Substitutions in a Minibinder against a Heme NO-Binding Domain Protein from Rhodobiaceae

The target is a heme NO-binding domain-containing protein from Rhodobiaceae, and the chain used here may be only one domain of it. Proteins of this family typically hold a heme group that can bind nitric oxide. The binder is a minibinder of 69 residues. Both sequences are given here, and residues are named by their position in them.

Target sequence: MKGIVFTEFLEMVDSCMSPEMTEKLIDQCNLPSGGAYTTVGTYDHAEIIALVGALSRETGMPVSDLVRAFGAHLFSRFVALYPKFFEVEDLFAFLESIDSRVHVDVRKLYPDAELPRVECSRAHDNHLAVHYRSGRAMGDLAEGLISSAIEHFGEDVALERQDLSGGAEQYVRFDLVRRSGS

Starting binder sequence: GLEEIFEEVEENENPEATRLNILIAEEVIRELAAQGWSEDEIVEFFEESGSPEELVGTGYFYMVFFDPQ

The two are predicted to dock like this:
């Protein structure tokens, strides 16, 4: 897992809670990294699991809620850093573009990597299904990202989730239904 | 050469995005070189994939899902 995931998580804790909370998490987790991450460094994903678990214990918030909040944080950071990637027609066009824009180049760079798959299908113009598949069980993260995308585009869209996992790979279906239009 | 990649790095009004673009471009070059890609092949990769900013924007959003282990 790349160090930017950890630095963004700790930045979220700093800004949304406190620097004192961040120090408390690092002190509790006995991390091999010592809580010091470089953006492009590679670290064991067990460290993010430990940090999220510690935050859940300290706050009483469920892990699922914290992972969704982290997804929302990552989305807002991406918008702030790279606004050009959101210059698309609408929410559905944005979500439909993710697999083709993103995974082609990453698969060339890391051909043996297990990447999450984001496949879209349209029942009709106002109904998008998003099929999320991952070996890392990050459905709450994907939900946070999609919910933030709905908010960003400002569309009147209802989001429903179905957990369809059957084995080691997580499969989550999101149904996005636009309430206005044809 | 490889220095052409950094000459094409678009100066972003956000200094944080510029710093991140450089860091990710260096990591991509290192990884492709470790796979045995020539300098010409690496330059072509960036030309086909768009600017380093496009590649970084792609990588930032999904970097959490990528694990080379």
């Amino acid at each position: 897992m790349k160090g930017i995931v950890f630095t963004e998580f700790l930045e979220m804790v700093d800004s949304c809670m406190s620097p004192e909370m961040t120090e408390k998490l690092i002190d509790q987790c006995n991390l091999p990294s010592g809580g010091a991450y470089t953006t492009v460094g590679t670290y064991d994903h067990a460290e993010i699991i430990a940090l999220v678990g510690a935050l859940s214990r300290e706050t009483g918030m469920p892990v699922s809620d914290l992972v969704r909040a982290f997804g929302a944080h990552l989305f807002s950071r991406f918008v702030a850093l790279y606004p050009k990637f959101f210059e698309v027609e609408d929410l559905f066009a944005f979500l439909e573009s993710i697999d083709s824009r993103v995974h082609v180049d990453v698969r060339k760079l890391y051909p043996d990597a297990e990447l999450p798959r984001v496949e879209c299908s349209r029942a009709h113009d106002n109904h998008l299904a998003v099929h999320y598949r991952s070996g890392r069980a990050m459905g709450d993260l994907a939900e946070g990202l999609i919910s933030s995308a709905i908010e960003h585009f400002g569309e009147d869209v209802a989001l429903e989730r179905q957990d369809l996992s059957g084995g080691a790979e997580q499969y989550v279906r999101f149904d996005l239904v636009r309430r206005s239009g044809s | 050469g490889l220095e052409e990649i950094f000459e094409e790095v678009e100066e972003n009004e956000n200094p944080e995005a510029t710093r991140l673009n450089i860091l990710i471009a260096e990591e991509v070059i290192r990884e492709l070189a470790a796979q045995g890609w020539s300098e010409d092949e690496i330059v072509e990769f960036f030309e086909e994939s768009g600017s380093p900013e496009e590649l970084v924007g792609t990588g930032y959003f999904y970097m959490v899902f990528f694990d080379p282990q």

The site on the target is built mostly from helices, with loops and a few strand residues at its edges. Its middle is greasy and aromatic, with Ile4, Leu74, Phe78, Leu81, Val102, Leu109 and Leu141 among its residues. Charged groups surround this surface: Lys2, Arg77, Lys84, Arg101, Lys108, Arg117 and Arg136 are basic, while Glu8 and Asp105 are acidic. The starting binder covers the site mainly with its second and fourth helices. Its Tyr60 reaches Ile4, Phe78, Leu81 and Tyr82 of the target and hydrogen-bonds to Glu8, and its Glu16 forms a salt bridge with Arg77.

Structures and binding outcomes alike come from computation, not from experiment, and whether any of these designs binds in reality is unknown. Each round below is compared with the best design so far, which changes only when a round improves on it.

The first round tests p.Gly59Tyr, in helix 4 of the binder. Gly59 has no side chain and makes no lasting contact with the target. The predicted consequence of p.Gly59Tyr is strengthened binding, and the substitution is carried forward. In the model, Tyr59 lies against the target's Leu109 and Tyr110 and hydrogen-bonds to Tyr110. The likely reason is that an aromatic side chain with a hydroxyl group supplies contact where glycine offers none.

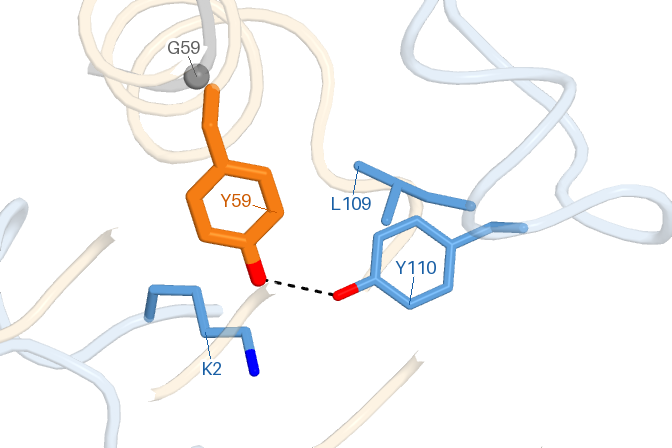
Close-up of p.Gly59Tyr, with the old side chain in gray, the new one in orange and the target's Lys2, Leu109 and Tyr110 in blue. Dashes in these pictures mark polar contacts in a single prediction; the text follows the consensus of the predictions, so the two can differ.

The next round turns to the loop at the binder's C-terminal end with p.Pro68Asp. Pro68 has no lasting contact with the target. The affinity of the p.Pro68Asp variant is estimated to be higher than that of the best design so far, so Asp68 is kept. The new side chain forms a salt bridge with Arg117 and hydrogen bonds to Ser134 and to the backbone of Gly135. The target's Glu169, also negative, is close by, but attraction to Arg117 probably outweighs that repulsion.

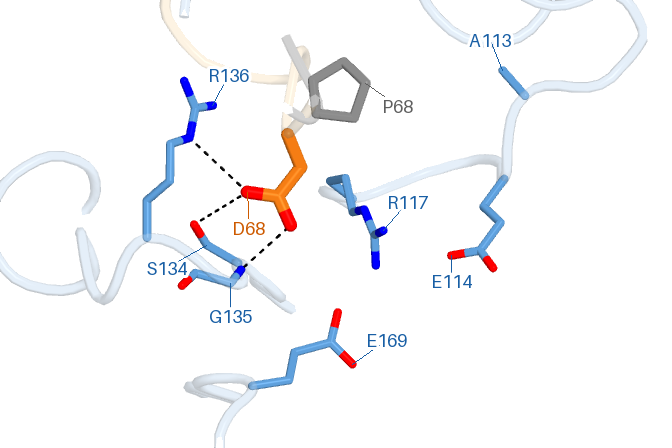
Close-up of p.Pro68Asp with the target's Ala113, Glu114, Arg117, Ser134, Gly135, Arg136 and Glu169.

The substitution p.Glu27Asp shortens an acidic side chain in helix 2. In the best design so far, Glu27 rests against the target's Val40. With p.Glu27Asp in place, predicted binding stays about level, and the substitution is not carried forward. Asp27 keeps the contact with Val40 and forms a salt bridge with Lys2. The two residues carry the same charge, which may be why the exchange matters so little.

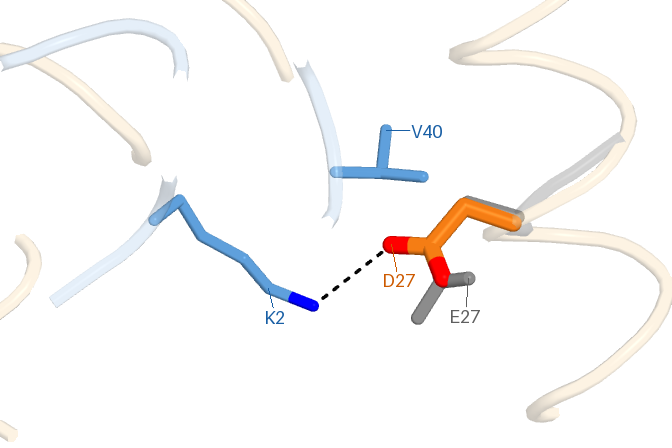
Close-up of p.Glu27Asp with the target's Lys2 and Val40.

The following round combines p.Glu27Asp + p.Glu31Asn, both in helix 2. Glu27 again touches Val40, while Glu31 lies against Leu109 and Tyr110. When the pair is applied, contact with the target is predicted to persist at about the same strength, and the best design so far stands. Asp27 again pairs with Lys2, and Asn31 keeps Leu109 but loses Tyr110. Since Glu31 has no charged partner on the target, giving up its charge plausibly costs little.

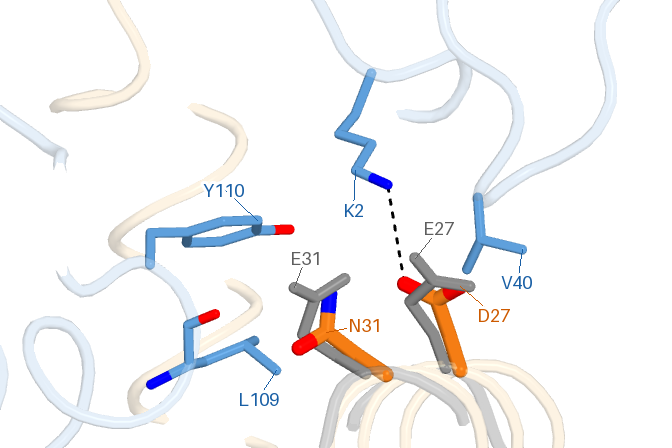
Close-up of p.Glu27Asp + p.Glu31Asn with the target's Lys2, Val40, Leu109 and Tyr110.

In helix 4, p.Glu54Gln removes a negative charge. Glu54 lies along Lys84 and forms salt bridges with Lys84 and Arg101. Binding was evaluated computationally for p.Glu54Gln, which is predicted neither to help nor to hurt appreciably, so Glu54 stays. Gln54 has only slight contact with Phe85 and Arg101. The salt bridges disappear without a visible penalty, perhaps because they are exposed to water and contribute little.

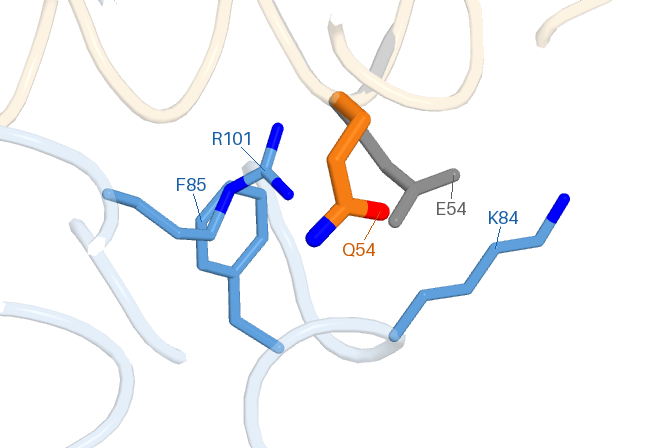
Close-up of p.Glu54Gln with the target's Lys84, Phe85 and Arg101.

The next round pairs p.Phe66Leu + p.Asp68Pro, near the end of the binder. Phe66 sits among Ile98, Val102 and Val118, and Asp68 holds its salt bridge with Arg117 and its hydrogen bonds to Ser134 and the backbone of Gly135. The predicted consequence of the pair is preserved binding, and neither substitution is adopted. Leu66 meets Val102, Arg117, Val118 and Tyr132, whereas Pro68 has only a slight touch on Arg117. A gain at one position may offset a loss at the other, but the pair cannot show this.

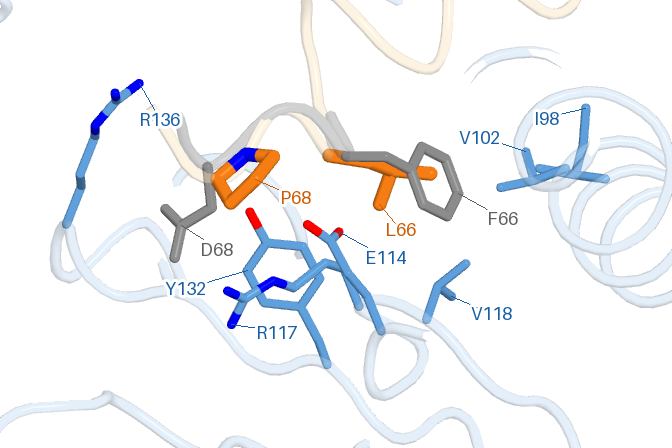
Close-up of p.Phe66Leu + p.Asp68Pro with the target's Ile98, Val102, Glu114, Arg117, Val118, Tyr132 and Arg136.

Two small residues are enlarged in p.Ser49Phe + p.Gly57Ala. Ser49, in helix 3, hydrogen-bonds to the target's Asp105, and Gly57, in helix 4, lightly touches Phe78, Tyr82 and Phe85. The affinity of this variant is estimated to be lower than that of the best design so far, which is therefore retained. Phe49 rests against Asp105 without the hydrogen bond, and Ala57 touches Tyr82 and Phe85. The binder's Phe45 and Leu55 also lose their contacts with Asp105. A nonpolar ring suits a charged aspartate poorly, which may explain the decline, though the two substitutions are not separated.

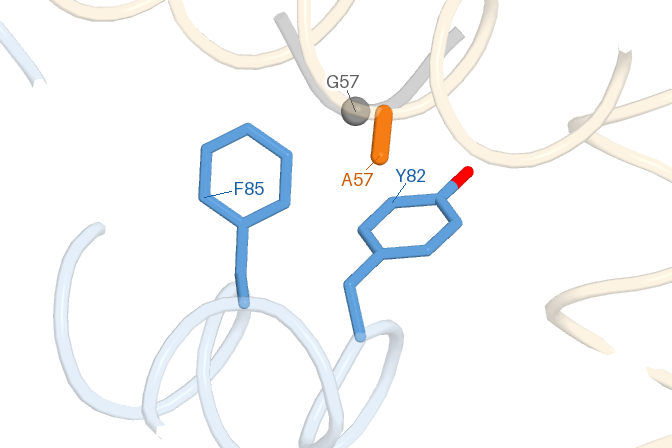
Close-up of p.Gly57Ala with the target's Tyr82 and Phe85.

The change at position 27 returns in p.Glu27Asp + p.Met63His. Glu27 lies on Val40, and Met63, in helix 4, covers Lys2 and Ile4. With the pair in place, predicted binding rises, and both substitutions are carried forward. Asp27 pairs with Lys2, while His63 touches Lys2 and Tyr110 and hydrogen-bonds to Tyr110. Tyr59 gives up its own hydrogen bond to Tyr110 and moves onto Ile4. Because p.Glu27Asp alone left binding about level, p.Met63His is the likelier source of the gain, perhaps through a hydrogen bond that methionine did not make, although the two may act together.

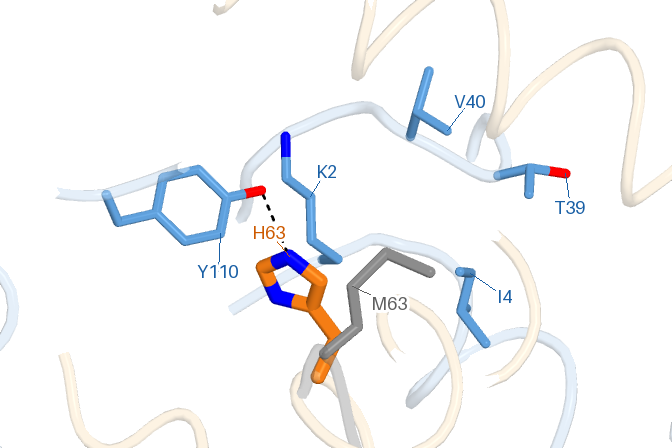
Close-up of p.Met63His with the target's Lys2, Ile4, Thr39, Val40 and Tyr110.

Now p.Glu31Asn is tried alone. Glu31 lies against Leu109 and Tyr110. When p.Glu31Asn is applied, contact with the target should, by prediction, persist about unchanged, and Glu31 remains. Asn31 only grazes the same two residues. As before, the lost charge has no partner on the target, which fits the small effect.

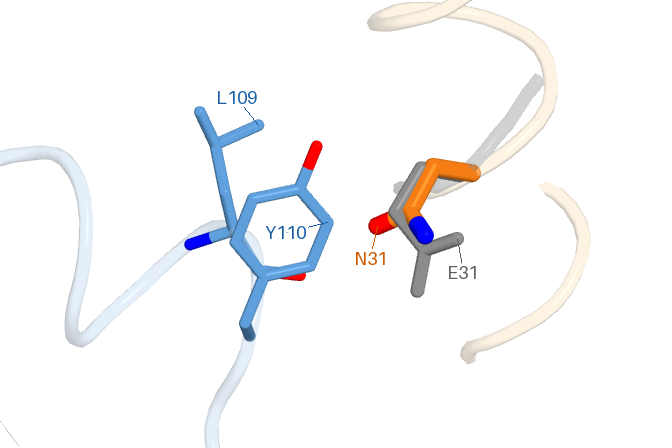
Close-up of p.Glu31Asn with the target's Leu109 and Tyr110.

The round with p.Glu16Gly + p.Val56Arg alters helices 2 and 4. Glu16 forms a salt bridge with the target's Arg77, and Val56 has slight contact with Tyr82. Binding was evaluated computationally for the pair, which is predicted to hurt it, so both substitutions are dropped. Gly16 has no lasting contact, while Arg56 lies against Tyr82. Loss of the charge pairing with Arg77 is a plausible cause, but a share from position 56 cannot be excluded.

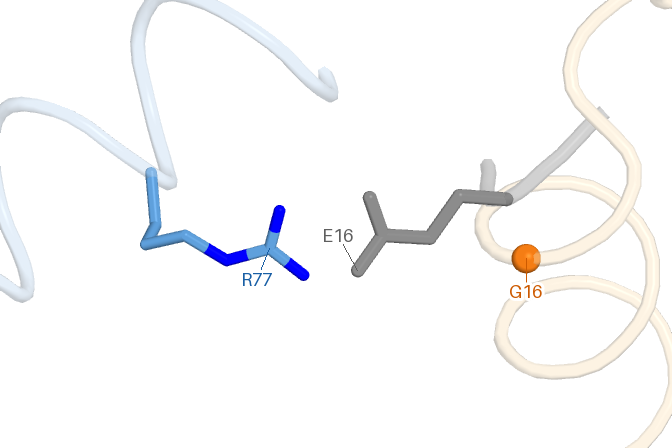
Close-up of p.Glu16Gly with the target's Arg77.

The leucine at position 66 is tried again in p.Glu11Arg + p.Phe66Leu. Glu11 of the binder, in helix 1, makes no lasting contact with the target; Phe66 touches Val102, Val118 and Tyr132. The predicted consequence of the pair is strengthened binding, and both substitutions enter the best design so far. Leu66 keeps all three contacts and adds Arg117, so the smaller side chain still suits this mostly nonpolar pocket. Arg11 touches nothing on the target, and the contacts do not show what it contributes, if anything.

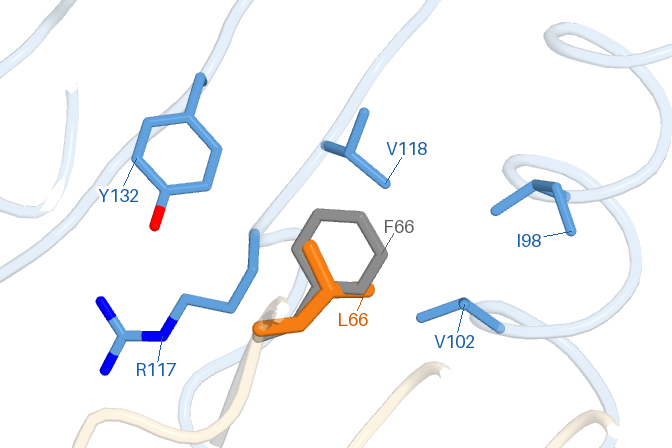
Close-up of p.Phe66Leu with the target's Ile98, Val102, Arg117, Val118 and Tyr132.

At position 68, p.Asp68Glu lengthens the acidic side chain. Asp68 has its salt bridge with Arg117, hydrogen bonds to Ser134 and the backbone of Gly135, and contact with Arg136, to which its own backbone also hydrogen-bonds. The affinity of the p.Asp68Glu variant is estimated to be close to that of the best design so far, and Asp68 is retained. Glu68 keeps every one of these interactions and adds contact with Ser134. The shared negative charge probably accounts for the similar result.

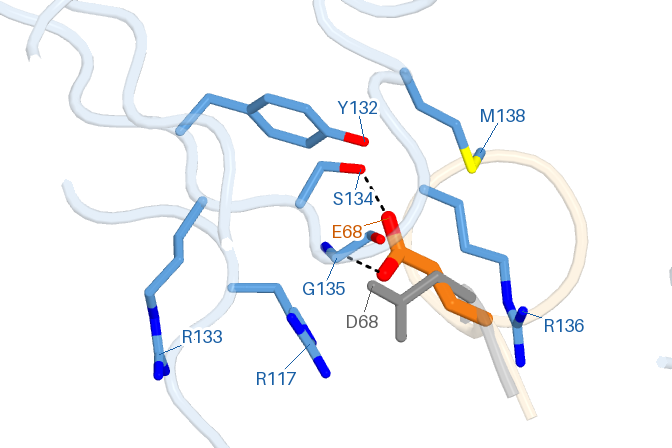
Close-up of p.Asp68Glu with the target's Arg117, Tyr132, Arg133, Ser134, Gly135, Arg136 and Met138.

Position 54 is revisited with p.Glu54Leu. Glu54 touches Lys84 and Arg101 and forms salt bridges with both. With p.Glu54Leu in place, predicted binding stays about level, and the best design so far is unchanged. Leu54 lies against Lys84, Phe85 and Arg101. Nonpolar contact may make up for the lost charge pairing, or that pairing may have been worth little, as the glutamine variant also suggests.

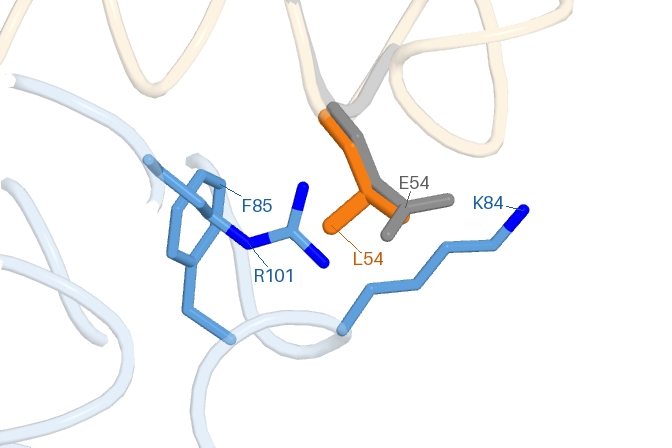
Close-up of p.Glu54Leu with the target's Lys84, Phe85 and Arg101.

A smaller nonpolar residue is then tested with p.Leu66Val. Leu66 touches Val102, Arg117, Val118 and Tyr132. When p.Leu66Val is applied, contact with the target is predicted to hold at about the same strength, and Leu66 stays. Val66 keeps Arg117 and Val118 but no longer reaches Val102 or Tyr132. Its nonpolar character is preserved, which may be enough to offset the lost reach.

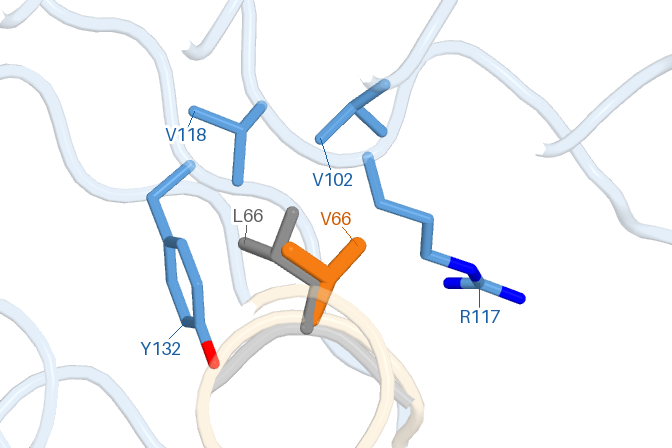
Close-up of p.Leu66Val with the target's Val102, Arg117, Val118 and Tyr132.

In helix 3, p.Glu48Lys reverses a charge. Glu48 forms a salt bridge with the target's Lys108. Binding was evaluated computationally for p.Glu48Lys, which is predicted neither to help nor to hurt appreciably, so Glu48 remains. Lys48 has no lasting contact with the target. It may simply point away from Lys108 into water, which would limit any repulsion.

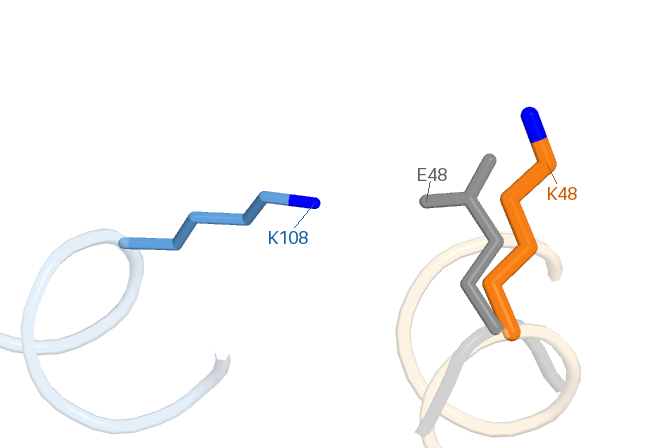
Close-up of p.Glu48Lys with the target's Lys108.

The final round combines p.Val56Gln + p.Phe61Tyr in helix 4. Val56 slightly touches Tyr82, and Phe61 is surrounded by Phe78, Ile98 and Leu145. The predicted consequence of the pair is weakened binding, and neither substitution is kept. Gln56 lies against Tyr82, while Tyr61 keeps Phe78 and Ile98, gains Val102 and loses Leu145. A hydroxyl group placed among nonpolar side chains is a possible cause, but the pair does not isolate it.

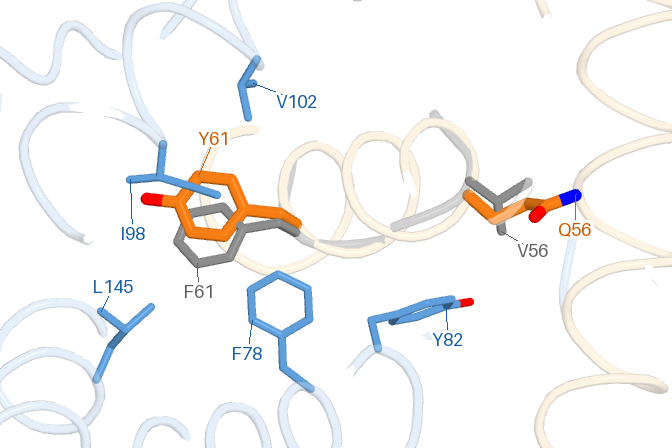
Close-up of p.Val56Gln + p.Phe61Tyr with the target's Phe78, Tyr82, Ile98, Val102 and Leu145.

The best design overall is therefore the one reached with p.Glu11Arg + p.Phe66Leu, which also carries p.Gly59Tyr, p.Pro68Asp, p.Glu27Asp and p.Met63His. It is predicted to bind far better than the starting design.

Final binder sequence: GLEEIFEEVERNENPEATRLNILIAEDVIRELAAQGWSEDEIVEFFEESGSPEELVGTYYFYHVFLDDQ

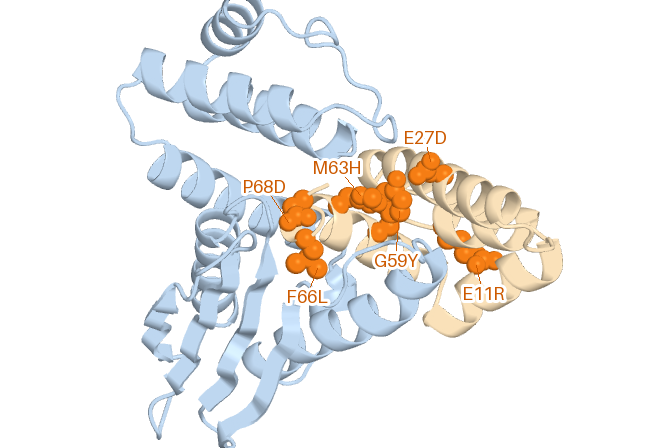
The whole final complex, with the target in pale blue, the binder in pale orange and the side chains that differ from the start as orange spheres.

Taken together, the predictions favor a binder that fills the target's nonpolar middle and places polar groups only where they find partners. In helix 4, position 59 favors tyrosine over glycine, and position 60 holds a tyrosine that joins Ile4, Phe78, Leu81 and Tyr82 while hydrogen-bonding to Glu8. Position 61 appears to want a purely nonpolar aromatic residue near Phe78, Ile98 and Leu145, although its tyrosine variant was tested only alongside a change at position 56. Position 63 probably favors histidine, which can bond to Tyr110. Position 66 needs a nonpolar side chain beside Val102 and Val118; leucine and valine are predicted to serve about equally well.

Around this core, an acidic residue at position 68 suits Arg117 and Ser134, and aspartate and glutamate score alike there, though proline was tolerated when leucine arrived at position 66. At position 27 either acidic residue serves beside Lys2 and Val40. Glu16, paired with Arg77, and Ser49, bonded to Asp105, are best left in place, with the caution that each was changed only together with another residue. Not every salt bridge deserves protection: those of Glu54 and Glu48 can be lost at little predicted cost, and Glu31 also tolerates replacement by asparagine. What the predictions advise against is a large nonpolar ring facing Asp105, the loss of the acidic group opposite Arg77 and, more tentatively, polar or charged replacements for Val56.